Substitutions in a nanobody designed against 7,8-dihydroneopterin aldolase

The target is 7,8-dihydroneopterin aldolase from Enterobacteriaceae: MDIIFIKELTIMTYVGVYNWEKNRLQKLVLDLEISWNNQLAAISDNVVNCLNYEIITEVVISLVTGKHFSLIETVAENISDQLISQFKIPWILIKVSKPSAIPQASNVGVIIERGKR

The starting nanobody, numbered sequentially along its chain, is: QVQLVESGGGPVEAGGSLRLSCAASGRDFQIVFMAWFRQAPGKEREFLSVLFWTRGTTSIADSVKGRFTMSRDPAKITVYLQMNGLKPEDTAVYYCAALYLIPVGGDGGSKLNNDWGQGTQVTVSS

All structures and outcomes here are computed predictions, with none measured by experiment.

What does F52Y/G108H/G109S do to the strength of the complex? Nothing notable is predicted, so the starting design remains the parent sequence. In the binder's CDR2, Tyr52 lies against target Glu54, Ile55 and Glu58 just as Phe52 does. In CDR3, His108 keeps glycine's backbone hydrogen bond to target Lys67, which needs no particular side chain, and Ser109 stays at the fringe.

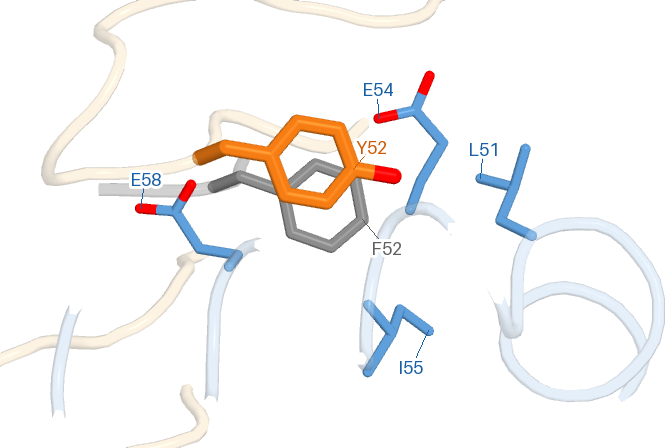
F52Y is shown near target Glu54, Ile55 and Glu58, with the old side chain gray, the new one orange and target residues blue. These views use one predicted model apiece and draw its polar contacts as dashes; the text goes by what most predictions agree on, which may be fewer bonds.

Should I worry that T54Q/I102T might wreck binding? No, it is predicted to enhance binding, and this mutant becomes the parent sequence. In CDR2, Gln54 gives up threonine's side-chain hydrogen bonds to target Glu58 and Ser62, but keeps the backbone bond to Glu58 and rests against Glu58, Ile61 and Ser62. The longer side chain may cover this helix better. CDR3 position 102 has no lasting contact either way, while binder Gly106 and Ser110 gain backbone hydrogen bonds to target Lys67 and Asn78. Either substitution could be responsible.

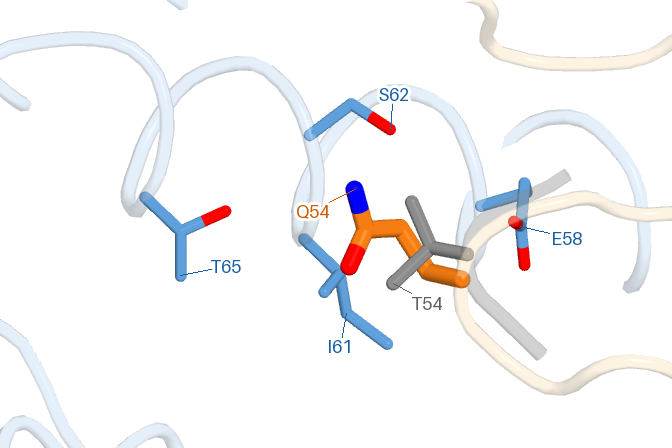
T54Q is shown with target Glu58, Ile61, Ser62 and Thr65.

Does R55M/D107S strengthen binding to the target? No, predicted binding gets much weaker, and the parent sequence stays. Arg55 in CDR2 forms salt bridges with target Glu54 and Glu58, hydrogen bonds to the Glu54 backbone and leans on Thr57 and Ile61. Uncharged methionine only grazes Glu58. CDR3 position 107 is marginal before and after, although the backbone bonds from binder Gly106 and Ser110 disappear. Losing the charge pairing is the likeliest cause, but D107S may contribute.

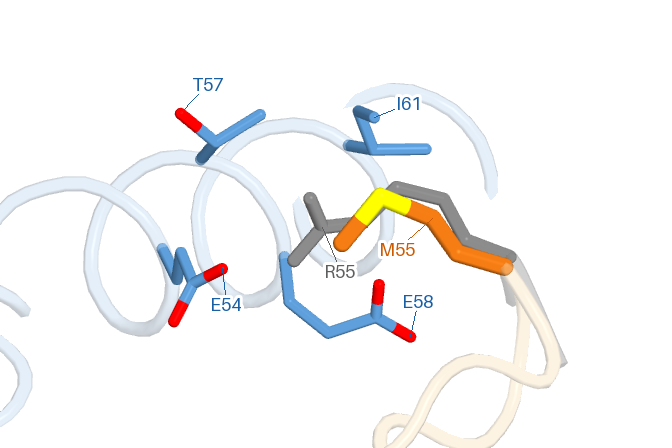
R55M is shown with target Glu54, Thr57, Glu58 and Ile61.

What does L101Y/S110G/L112F in CDR3 do to the complex? It weakens it in the prediction and is dropped. Binder Leu112 sits against target Val59, Gln82 and Gln86, with a backbone hydrogen bond to Gln82. Phe112 instead meets Val59, Leu63 and Phe87, and its backbone bonds to Gln86. Gly110 trades serine's backbone bond to target Asn78 for bonds to Gln82 and Gln86, while Tyr101 keeps leucine's contact with target Leu63 but loses Ser62. The bulkier rings may push the loop into a poorer fit.

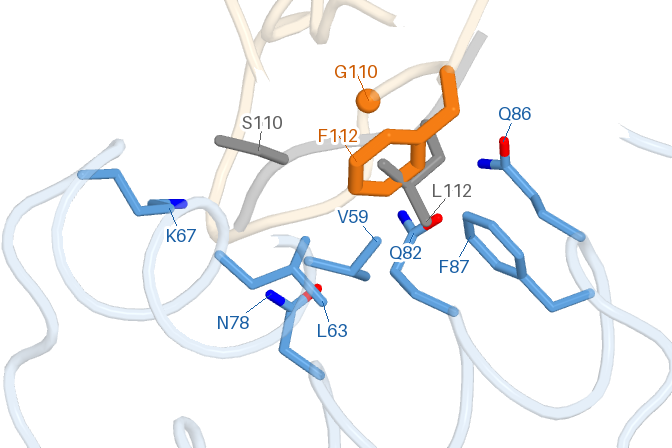
L112F and S110G are shown with target Val59, Leu63, Asn78, Gln82, Gln86 and Phe87.

Is F52H/D107S/G109Y cause for worry? Yes, binding is predicted to worsen greatly, and the parent sequence is kept. The mutant has no reliable modelled position on the target, so its contacts cannot be read. A smaller, more polar histidine may serve poorly where binder Phe52 covers target Ile55. However, CDR3 also loses a charge at 107 and gains a large ring at 109, close to target Lys67, Phe69 and Asn78.

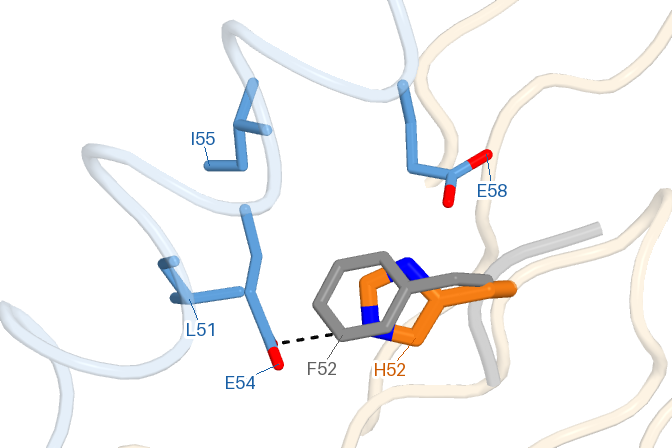
F52H is shown with target Leu51, Glu54, Ile55 and Glu58.

Does I31F/N114V strengthen binding? No, it is expected to weaken binding and is not carried forward. CDR1 position 31 makes no stable contact with either side chain. In CDR3, Asn114 rests on target Ile43, whereas Val114 only brushes Val47. Binder Trp53 and Gln54 also lose their backbone hydrogen bonds to target Glu58, which suggests that changes elsewhere can unsettle CDR2.

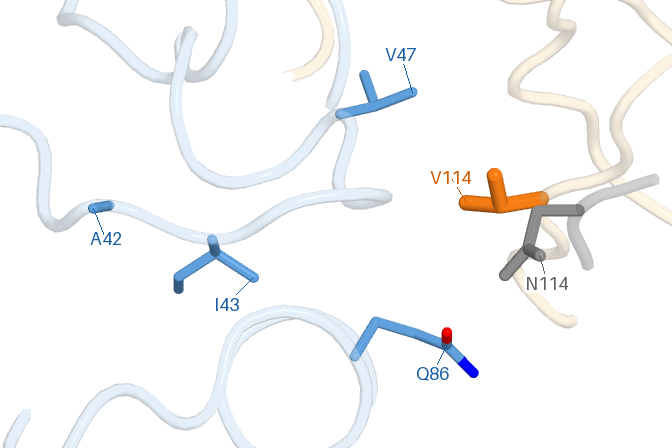
N114V is shown with target Ala42, Ile43, Val47 and Gln86.

What does G56N/G105N do to the strength of the complex? It is predicted to strengthen it, and both substitutions enter the parent sequence. Neither position 56 in CDR2 nor 105 in CDR3 holds a steady contact before or after, so the contacts do not explain the gain. Replacing glycine might limit loop flexibility, but that is conjecture.

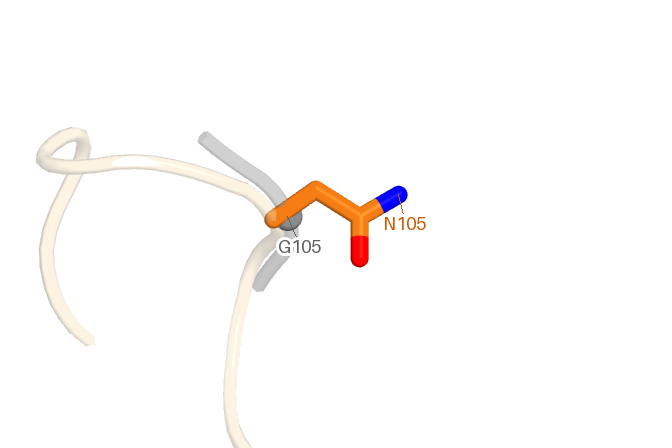
G105N is shown, with no target residue near enough to draw.

Might Q30T/L112Y wreck binding? Yes, predicted binding is far worse, and the mutant is discarded. No dependable arrangement of the complex emerges. In the parent sequence, CDR1's Gln30 only skims target Ser62 and Gly66, while Leu112 is seated against Val59, Gln82 and Gln86. A large ring with a polar tip may not fit the leucine's site, although Q30T cannot be cleared.

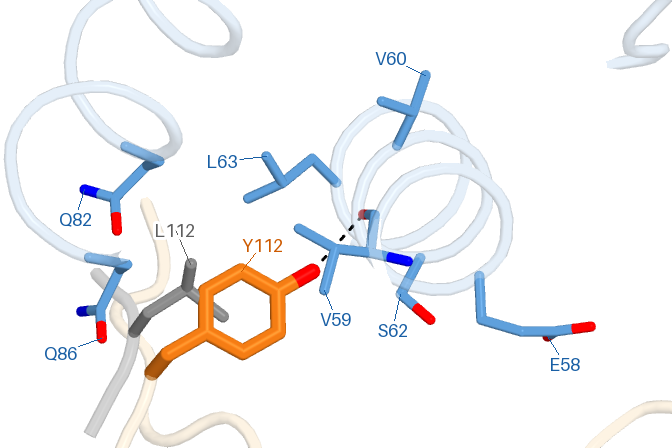
L112Y is shown with target Val59, Leu63, Gln82 and Gln86.

Does R55E/L99I/G109S strengthen binding? No, modelled binding gets much weaker, so the parent sequence stands. Binder Glu55 puts a negative charge beside target Glu58, probably turning arginine's attraction into repulsion. The nanobody shifts, and its Trp53 and Gln54 lose their backbone bonds to Glu58. In CDR3, position 99 moves from target Gln86 to Val47, Val48 and Phe87, and Ser109 settles against Lys67. G109S also appears in the neutral first mutant, making the charge reversal a stronger suspect.

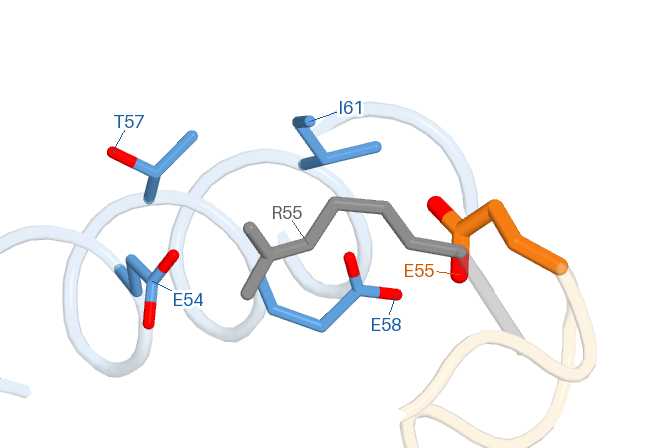
R55E is shown with target Glu54, Thr57, Glu58 and Ile61.

What does L101Q/G106N/G109K in CDR3 do to the complex? It strengthens it in the prediction, giving a new parent sequence. Gln101 replaces leucine's packing against target Ser62 and Leu63 with a hydrogen bond to the Ser62 backbone, and binder Leu112 moves from target Val59 to Leu63. Lys109 lays its long side chain along target Thr74 and Asn78, where glycine offers almost nothing. Asn106 loses the backbone bond to target Lys67. The new contacts plausibly outweigh that loss, though the credit cannot be divided.

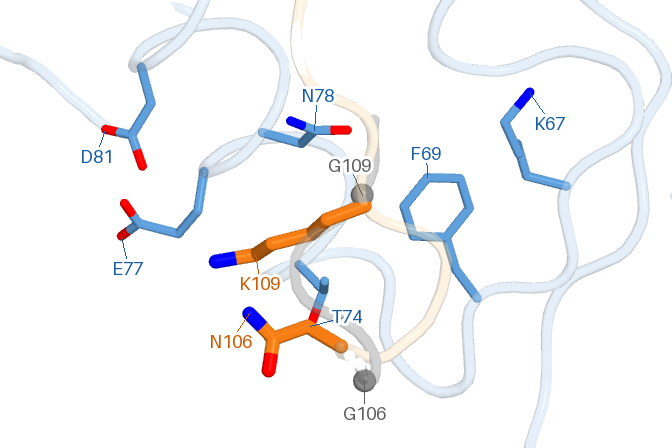
G109K and G106N are shown with target Lys67, Phe69, Thr74 and Asn78.

Should I worry about Q101L/N106G? Yes, binding is predicted to worsen, and the parent sequence is retained. Binder Leu101 packs against target Ser62 and Leu63 again but cannot make glutamine's hydrogen bond, and binder Leu112 returns from Leu63 to Val59. Position 106 has no steady contact either way, while binder Asp107 picks up target Leu71 and Thr74. Lys109 is still present, so it seems insufficient to explain the previous gain alone.

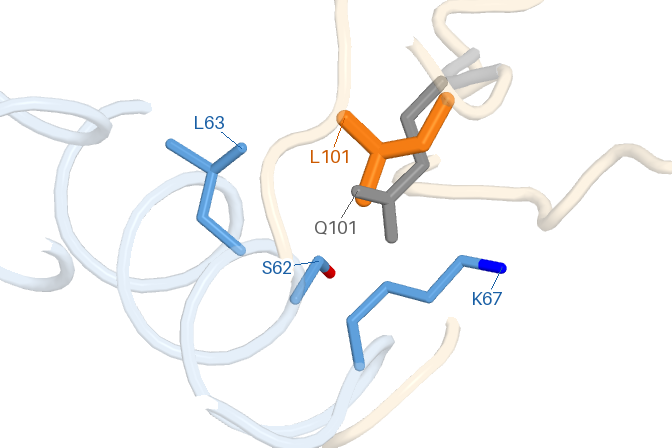
Q101L is shown with target Ser62, Leu63 and Lys67.

Does Q101L/N105G strengthen binding? No, predicted binding gets weaker, and the mutant is set aside. Binder position 105 stays out of steady contact. Leu101 again exchanges the bond to target Ser62 for packing, and binder Leu112 again leaves Leu63 for Val59. The repetition points toward position 101, although each mutant also restores a glycine.

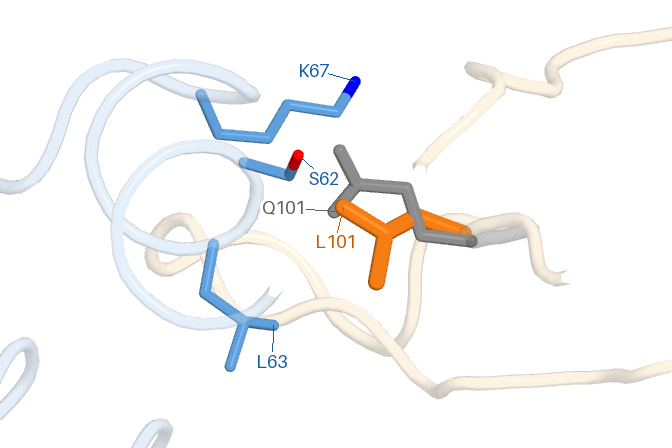
Q101L is shown beside target Ser62, Leu63 and Lys67.

What does Q30Y/F52K/S110D do to the strength of the complex? It is predicted to weaken it greatly, leaving the parent sequence unchanged. Binder Lys52 gains a salt bridge to target Glu54 and still touches Ile55 and Glu58. Yet Tyr30 loses the hydrogen bond that Gln30 now makes to target Lys67, Asp110 loses the backbone bond to Asn78, and binder Gln54 lifts off Ile61 and Ser62. The added salt bridge apparently cannot offset these losses, and lysine may cover Ile55 less well than a ring.

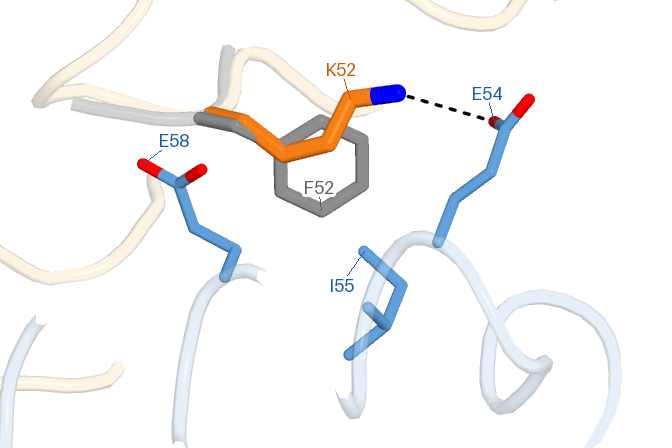
F52K is shown with target Glu54, Ile55 and Glu58.

Is Q54H/L112S a threat to binding? Yes, binding is expected to be far worse, and neither substitution is kept. Binder His54 preserves glutamine's contacts with target Glu58, Ile61 and Ser62. Ser112 hydrogen bonds to target Gln86 but gives up Leu63 and Gln82. The nanobody shifts, and its Val32 loses target Glu58 and Ser62. Removing the hydrophobic bulk at 112 is the more likely cause.

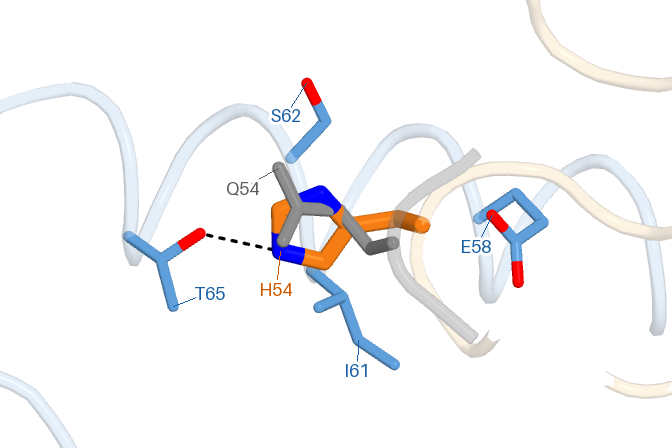
Q54H is shown with target Glu58, Ile61, Ser62 and Thr65.

Does F33L/Q101L strengthen binding? No, it gets weaker in the prediction, and the parent sequence holds. In CDR1, Leu33 makes fuller contact with target Ile55 than Phe33 does. But Leu101 again forfeits the bond to target Ser62, binder Leu112 swaps Leu63 for Val59 and Phe87, and binder Leu99 loses Gln86. Q101L is never tested alone, but its poor showing with three different partners suggests that glutamine suits this position better.

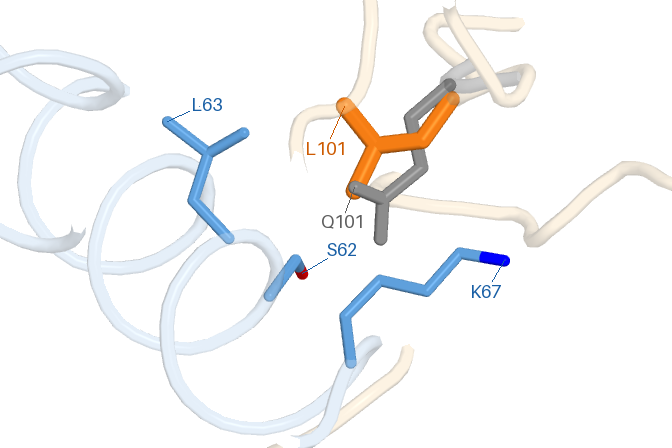
Q101L is shown next to target Ser62, Leu63 and Lys67.

The best design carries T54Q/G56N/L101Q/I102T/G105N/G106N/G109K. It has a confidently modelled interface and is predicted to bind far better than the start: QVQLVESGGGPVEAGGSLRLSCAASGRDFQIVFMAWFRQAPGKEREFLSVLFWQRNTTSIADSVKGRFTMSRDPAKITVYLQMNGLKPEDTAVYYCAALYQTPVNNDGKSKLNNDWGQGTQVTVSS

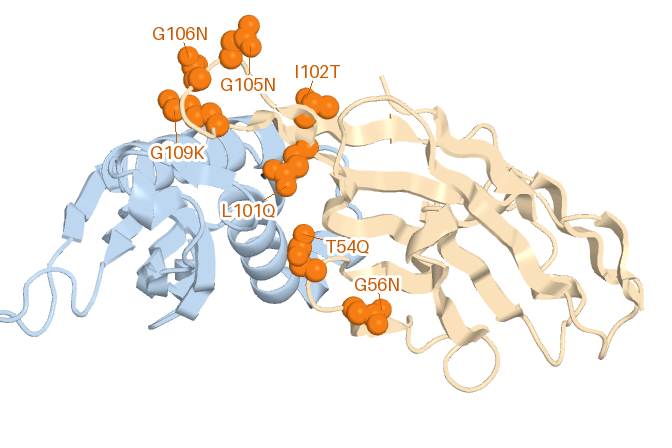
The final complex is shown with the target pale blue, the binder pale orange and the side chains that differ from the start as orange spheres.

What does this target want from a binder? Along the target helix from Glu54 to Leu63, the predictions favor a positive Arg55 facing Glu54 and Glu58, phenylalanine or tyrosine at 52 over Ile55, and Gln54 against Ile61 and Ser62, with the backbone of binder residues 53 and 54 bonded to Glu58. Binder Val32 adds packing on this helix, and framework Phe37 and Phe47 cover target Val47. In CDR3, they favor a medium-sized hydrophobic Leu112 among target Leu63, Gln82 and Gln86, a polar Gln101 at the Ser62 backbone, and a long Lys109 along Thr74 and Asn78. Binder Gln30 and Ser110 supply hydrogen bonds to target Lys67 and Asn78.

Because the substitutions come in groups, each preference is an inference. The predictions argue against a neutral or acidic residue at binder position 55, histidine or lysine at 52, an aromatic ring or a small polar residue at 112, and a return to leucine at 101.